Student: The target is a phosphohistidine phosphatase from Streptosporangiales: MGRRMSPSTRTLVVVRHAKAGHEPGLSDPERPLTGRGERDAREAGEHIRKLRPALVLASPSVRTRRTAELLGLDAPVEIERDIYEAFPDDLLGLLRRTDPGVGSLVLVGHNPGVHELVASLTGERVDGFPPGAFAVIELAGPWEEAGAGSGRLVRTYHP

The starting minibinder is: LPSRRRRRRLLLGGRAAYIELALDFIEEYYAEFGPFTLEEIKEAAEDYFDDSIVEKAYEEFLRQ

This is the structural model for those sequences.
């Protein structure tokens, strides 16, 4: 094996948390996934696992952390407070700070922020981004250069 | 620096700004389809907004 190098391209998987319920008395960050949401998260994980992601970033809410857990990936999961109800510019800032050695990253967040991030990065109109959906985006350069129009939409997945 | 320095993020924060966007969605929905229930608007908005944002915007809509 030769010397380790930073990847020349990066793969980003943008995930909207799976379907969450509502229960009287729970605050928004505490809302759990539904049974359907749990099944959908596991199913999405079967697809995402094939990309062999190196890192998962998730919002601190119960529904995003549980979604990240149920994806069943072999990557460490890091909680990033800045993802909770973030604007695309906040999410881009997070992407730009990603370790250069990470070749593939999963970001688990919320709408509208993640839906808008996909549109911004790719320049493509994605009509909707339902709970449990994900988008695979190839960035042409390093994480620090992530910005509007810097990625190619490889695929989307809807539960 | 920017003459339009009033970016929603800078003034309102993420959640508050998104509640205003959802309120716009609800107002457009009402203008097109008329009266609705909370469950109907949550279903209509599901592909675009987290439920809690829609719920809060709905409360604001009713207060008008």
């Amino acid at each position: 094996m030769g010397r380790r190098m930073s990847p020349s391209t990066r793969t980003l998987v943008v995930v909207r948390h799976a379907k969450a319920g509502h229960e009287p008395g729970l605050s928004d960050p505490e809302r759990p996934l539904t049974g359907r949401g749990e099944r959908d998260a596991r199913e999405a994980g079967e697809h995402i696992r094939k990309l062999r992601p190196a890192l998962v970033l998730a919002s601190p809410s119960v529904r995003t952390r549980r979604t990240a857990e149920l994806l069943g990936l072999d990557a460490p999961v890091e909680i990033e407070r800045d993802i909770y109800e973030a604007f695309p510019d906040d999410l881009l800032g997070l992407l730009r700070r990603t370790d250069p050695g990470v070749g593939s990253l999963v970001l688990v967040g919320h709408n509208p922020g993640v839906h808008e991030l996909v549109a911004s990065l790719t320049g493509e109109r994605v009509d909707g981004f339902p709970p449990g959906a994900f988008a695979v985006i190839e960035l042409a350069g390093p994480w620090e250069e992530a910005g509007a129009g810097s990625g190619r939409l490889v695929r989307t997945y809807h539960p | 620096l920017p003459s339009r320095r009033r970016r929603r993020r800078l003034l309102l924060g993420g959640r508050a700004a998104y509640i205003e966007l959802a309120l716009d969605f609800i107002e457009e929905y009402y203008a097109e389809f008329g009266p609705f229930t909370l469950e109907e608007i949550k279903e209509a908005a599901e592909d675009y907004f987290d439920d809690s944002i829609v719920e809060k915007a709905y409360e604001e809509f009713l207060r008008q």

All structures and binding outcomes here are computed predictions, not measurements.

The first mutant is G14I+D51Q. Binder G14 grazes target E85 and F87, and binder D51 grazes target A20 and R31. How does it fare?

Tutor: It is far inferior to the start by the score, and its placement on the target is uncertain. Isoleucine may crowd the space around glycine, or the aspartate may stabilize the beginning of the binder's fourth helix.

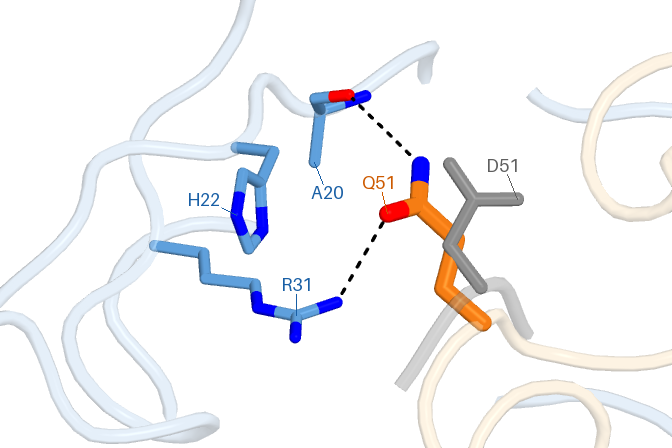
Binder D51Q near target A20, H22 and R31, with the old side chain gray, the new one orange and target residues blue. The close-ups each come from a single predicted structure, whose polar contacts are dashed; the text counts only contacts that most of the models share.

Student: What about Y48D? This binder loop tyrosine rests against target H115 and hydrogen-bonds to the backbone of target D127, while its own backbone bonds to target N111.

Tutor: By the score, that is far inferior. Only the bond to N111 survives, probably because aspartate is too short to cover H115 or reach D127.

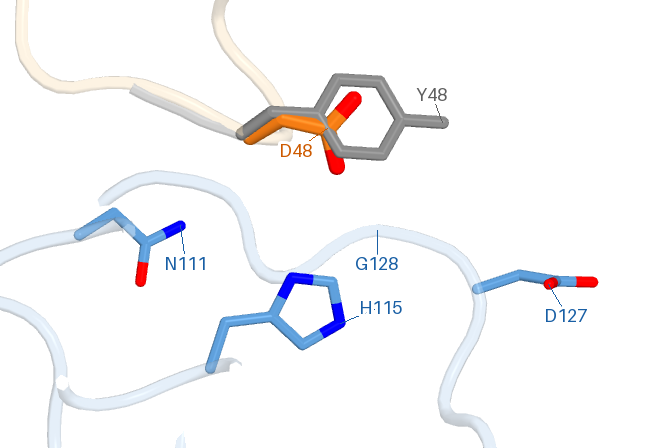
Binder Y48D with target N111, H115, D127 and G128.

Student: Binder E46 forms a salt bridge with target K19, touches target P131 and bonds through its backbone to target R16. What does E46K do?

Tutor: It makes the design inferior by the score. The backbone bond stays, but the other contacts go. A positive charge likely suits the neighborhood of K19 poorly.

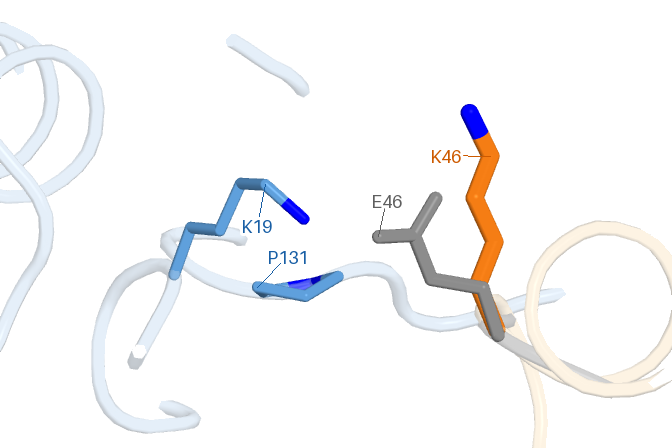
Binder E46K beside target K19 and P131.

Student: And D51P+E55T, in the binder's fourth helix? D51 lightly contacts target A20 and R31, and E55 forms a salt bridge with that arginine.

Tutor: This mutant is far inferior by the score, with no reliable model of the complex. Threonine cannot supply the salt bridge's negative charge, and proline may distort the backbone, but their effects cannot be separated.

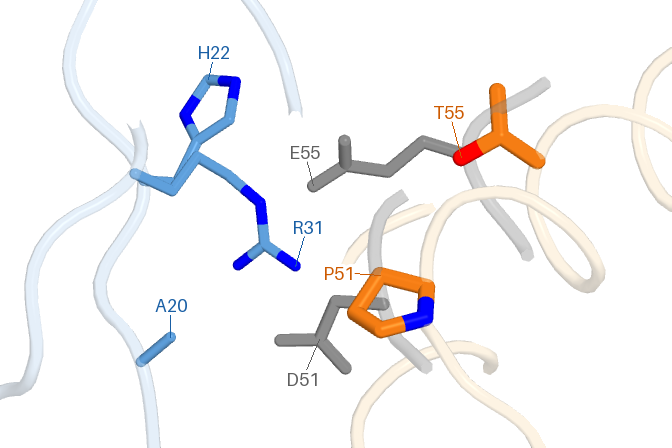
Binder D51P+E55T with target A20, H22 and R31.

Student: E46Q+D51A changes the partner of target K19 and the aspartate near target A20 and R31. What happens?

Tutor: The result is far inferior by the score, and no trustworthy arrangement emerges. Removing both negative charges plausibly weakens the predicted attraction to this positively charged region.

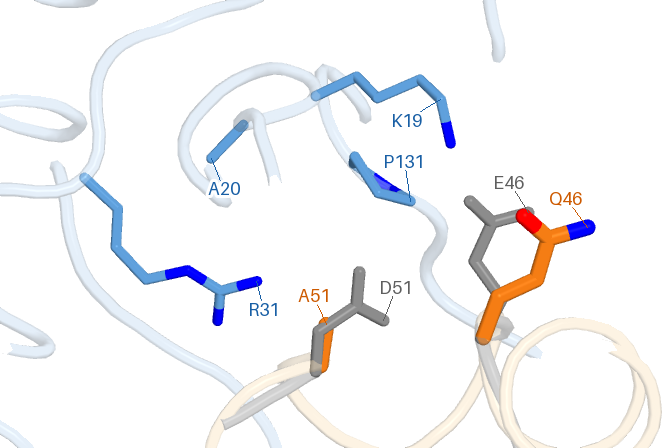
Binder E46Q+D51A with target K19, A20, R31 and P131.

Student: How about Y18L+Y48K? Y18, in the binder's second helix, lies against target A86, F87, P112 and G113, hydrogen-bonding to the target's E116 and A86 backbone. Binder Y48 meets target N111, H115 and D127.

Tutor: It is inferior by a wide margin on the score, and cannot be placed reliably. Losing the rings probably removes both packing surface and hydrogen bonds, though each mutation's share is unknown.

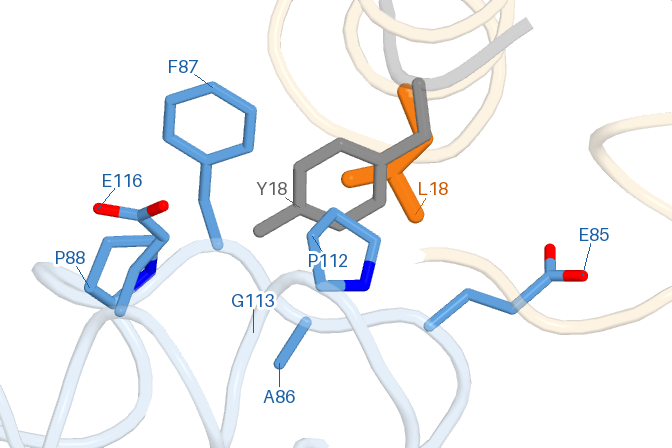
Binder Y18L among target A86, F87, P112, G113 and E116.

Student: Binder loop residue D47 uses its backbone to hydrogen-bond with target N111 and the backbone of target F129. What comes of D47P?

Tutor: That mutant is superior by the score and becomes the running best. Proline keeps both bonds and adds contact with target G128. Its ring may also hold the loop in a shape that fits the target.

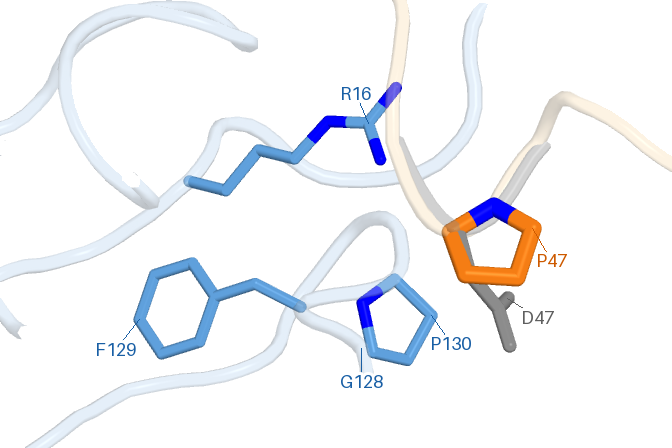
Binder D47P beside target R16, G128, F129 and P130.

Student: With D47P carried forward, what about Y18K+S52I? Binder Y18 now contacts target A86, F87 and P112, while binder S52 touches and hydrogen-bonds to target D28.

Tutor: Against the running best, it is far inferior by the score, and its contacts are uncertain. Lysine lacks the ring and isoleucine lacks serine's hydroxyl, so either could contribute.

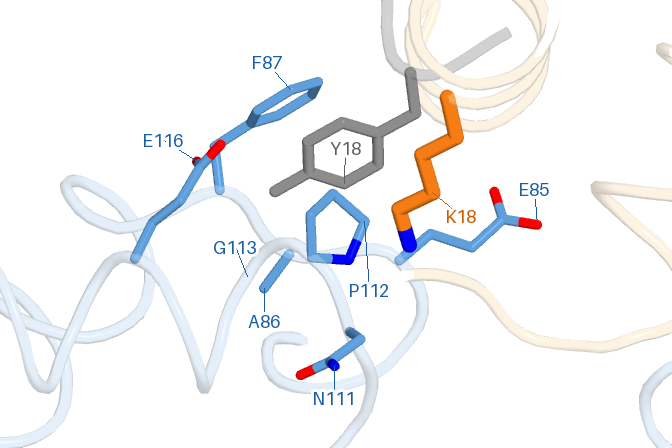
Binder Y18K near target A86, F87, N111 and P112.

Student: Y18M+D50L changes that tyrosine along with binder loop residue D50. The aspartate makes salt bridges with target R16 and R63, nestles against and hydrogen-bonds to target H17 and H110, and bonds to the target's N111 backbone. How does this compare?

Tutor: It is far inferior by the score, leaving no dependable complex. Leucine cannot satisfy that charged, polar pocket, which is a likely cause, although the missing tyrosine may matter too.

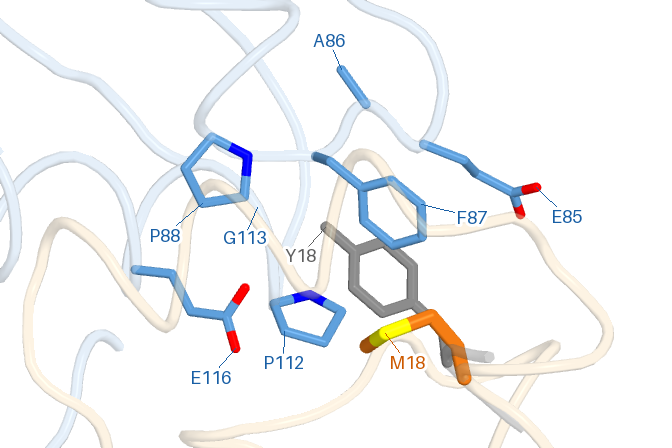
Binder Y18M laid onto the earlier design's pose, near target A86, F87 and P112.

Student: In the running best, R9 of the binder's first helix touches target F87 and forms a salt bridge with target E116. What does R9L do?

Tutor: The score is essentially unchanged, and the running best keeps R9. Leucine makes no lasting target contact, which suggests that the arginine's interactions are dispensable.

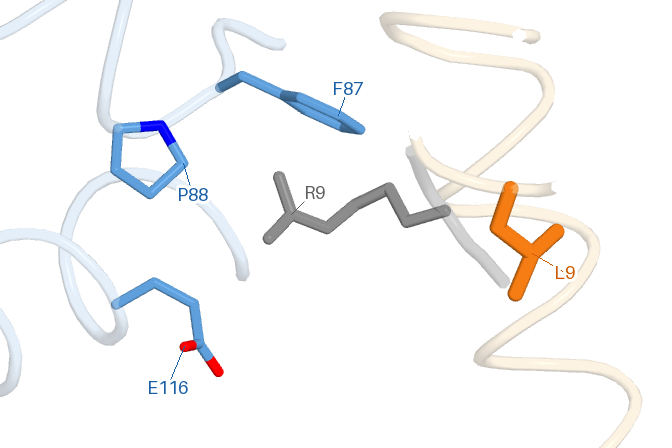
Binder R9L with target F87, P88 and E116.

Student: And D50E+D51W? These replace the aspartate between target R16 and R63 and its neighbor near target A20 and R31.

Tutor: By the score, the pair is far inferior. Binder E50 keeps both salt bridges but loses the hydrogen bond to target H110. Binder W51 leans on target G21, H22 and R31, while binder E55 loses its bridge to R31. The longer acid may fit poorly, or tryptophan may disturb its surroundings.

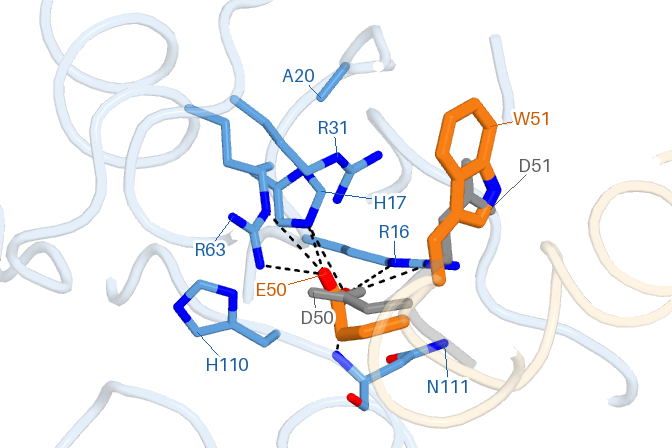
Binder D50E+D51W with target R16, H17, R31, R63 and H110.

Student: What of R15K+F49H? Binder R15 lies against target E85 in a salt bridge. Binder F49 touches target P112 and bonds through its backbone to target R16.

Tutor: That is far inferior by the score. Lysine still touches E85 without the bridge, and histidine keeps only the backbone bond. Binder D50 also loses its packing against target H17, and binder E55 its bridge to target R31. Even similar side chains may shift the wider interface.

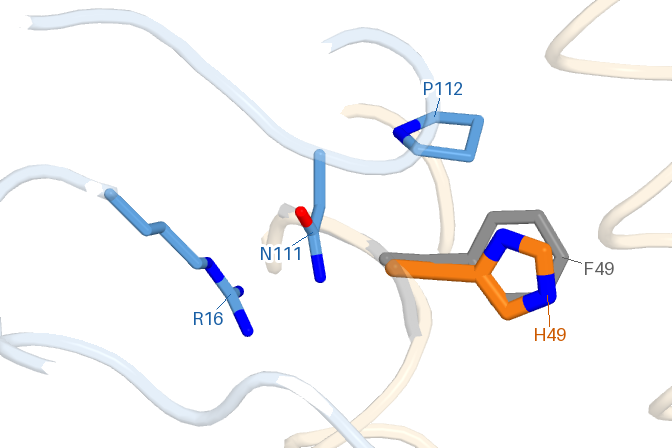
Binder F49H beside target R16, N111 and P112.

Student: R15Q+Y18R changes the partner of target E85 and the tyrosine on target A86, F87 and P112. Where does it land?

Tutor: Far inferior, by the score. Binder Q15 only brushes target F87. Binder R18 bonds to the target's E85 and A86 backbones, touches F87 and P112, and forms a salt bridge with E116. That apparently cannot offset losing the E85 bridge, the aromatic ring, and the packing of binder A17 and D50 against target F87 and H17, respectively.

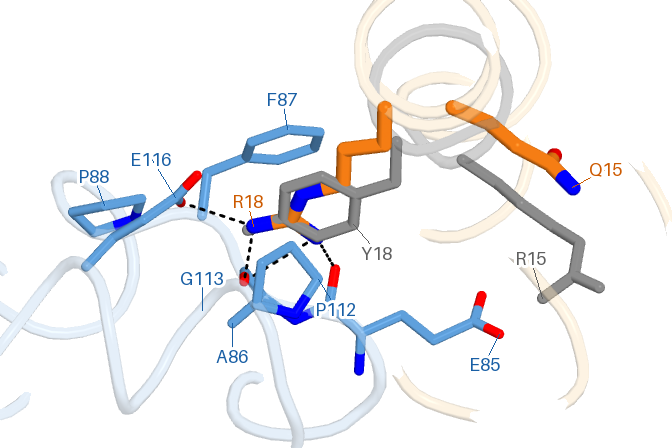
Binder R15Q+Y18R with target E85, A86, F87, P112 and E116.

Student: How does L21H+E55K do? Binder L21 skims target E116, and binder E55 pairs with target R31.

Tutor: It is inferior by the score. Neither new residue holds a target contact, and binder D50 and S52 lose their packing against target H17 and D28, respectively. Charge reversal beside R31 is a plausible cause, but is not isolated.

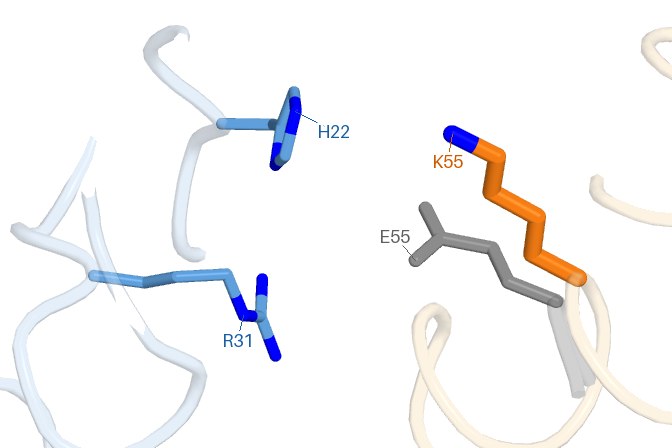
Binder E55K near target H22 and R31.

Student: What about Y18K alone, at the contact with target A86, F87 and P112?

Tutor: It is far inferior by the score, with no convincing placement. This isolates position 18, and suggests that a flexible, charged chain is a poor substitute for a ring on this largely nonpolar patch.

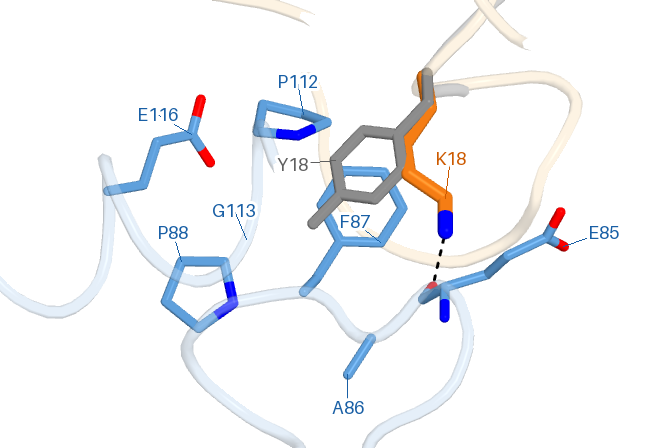
Binder Y18K among target A86, F87, P88 and P112.

Student: And R6W+D50H? Binder R6 has no regular target partner, while binder D50 sits among target R16, H17, R63 and H110.

Tutor: This mutant comes out far inferior by the score, and its geometry is unresolved. Histidine is bulkier than aspartate and lacks its negative charge, so it probably suits the pocket poorly, though R6W may contribute.

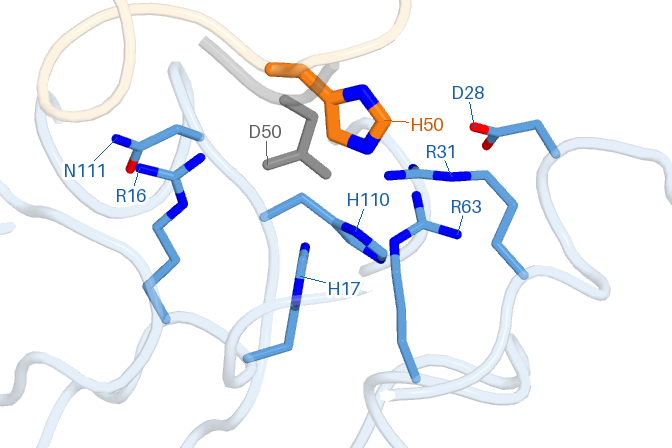
Binder D50H with target R16, H17, R63, H110 and N111.

Student: I53, in the binder's fourth helix, only grazes target N111 and P112. What happens with I53V?

Tutor: The two designs are about level by the score, so I53 stays. Valine has no persistent target contact, and trimming such a marginal one seems to cost little.

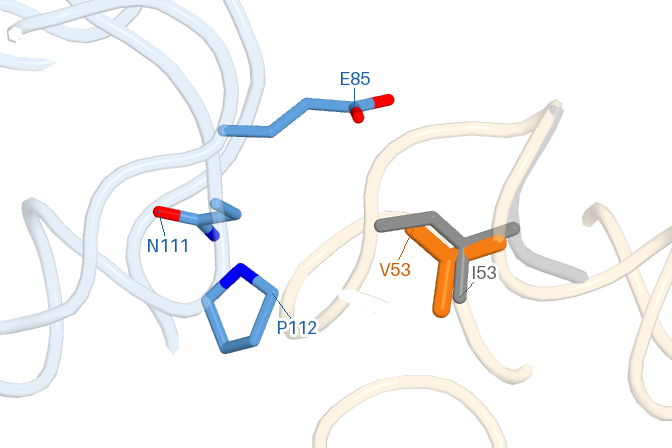
Binder I53V near target E85, N111 and P112.

Student: What does E46F do to the binder position that meets target R16, K19 and P131?

Tutor: It leaves the design far inferior by the score. Phenylalanine keeps the backbone bond to R16 and lies against target P130 and P131, and binder Y18 gains a hydrogen bond to target E116. As with E46K, the K19 salt bridge disappears, and the added contacts apparently cannot replace it.

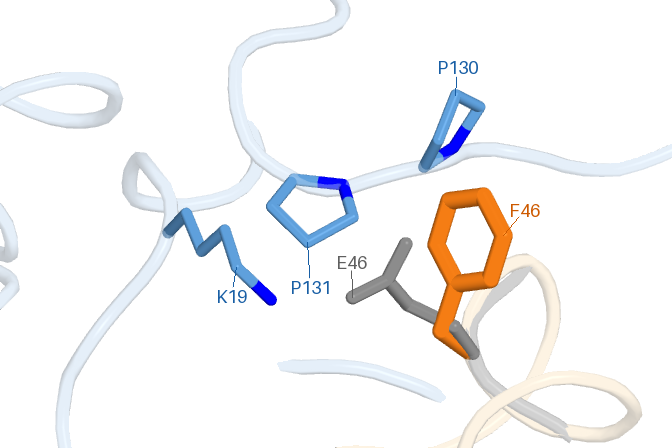
Binder E46F beside target K19, P130 and P131.

Student: How about G14P+Y18W? Binder G14 just reaches target F87, and binder Y18 rests on target A86, F87 and P112, bonding to the A86 backbone.

Tutor: By the score it is superior, and becomes the running best. Proline sits against target F87. Tryptophan hydrogen-bonds to the target's E85 backbone and spreads over its F87, P88, P112 and E116. Fuller coverage of this patch probably helps, but neither mutation can take the credit alone.

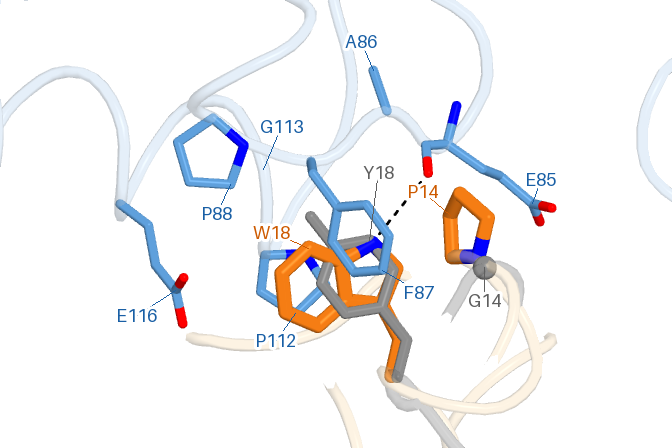
Binder G14P+Y18W with target E85, F87, P88, P112 and E116.

Student: Which design is best overall?

Tutor: G14P+Y18W+D47P, which is far superior to the start by the score and has a confidently predicted interface: LPSRRRRRRLLLGPRAAWIELALDFIEEYYAEFGPFTLEEIKEAAEPYFDDSIVEKAYEEFLRQ

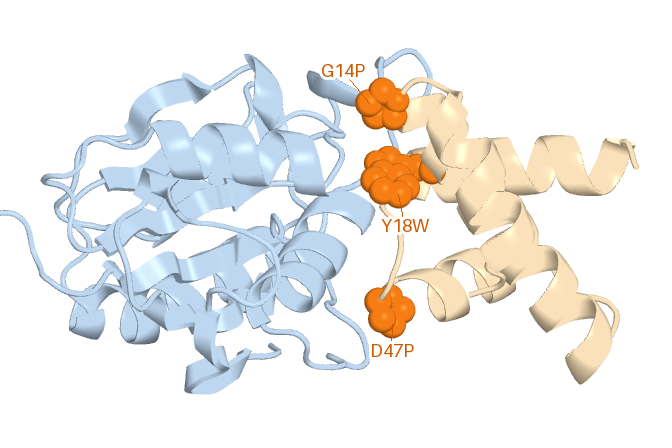
The whole final complex, with the target pale blue, the binder pale orange and side chains that differ from the start as orange spheres.

Student: What does this target want from a binder?

Tutor: The predictions favor two main contact regions. One centers on binder D50, a short acid reaching target R16, H17, R63 and H110. Around it, they favor binder glutamates at 46 and 55 for target K19 and R31, proline at 47 against target G128, tyrosine at 48 on target H115, phenylalanine at 49 on target P112, and serine at 52 for target D28. Single mutations support the choices at 46, 47 and 48; the others rest on contacts and paired mutations.

The other region is the binder's second helix, where the predictions favor P14, A17 and a large aromatic residue at 18 around target F87, with binder R15 paired to target E85.

They argue against removing or reversing the binder's interface acids, putting aspartate at 48, or placing a flexible chain at 18. Binder D51 also deserves caution: its contacts are faint, yet every pair that changes it is far inferior by the score. Binder positions 9 and 53 appear more tolerant.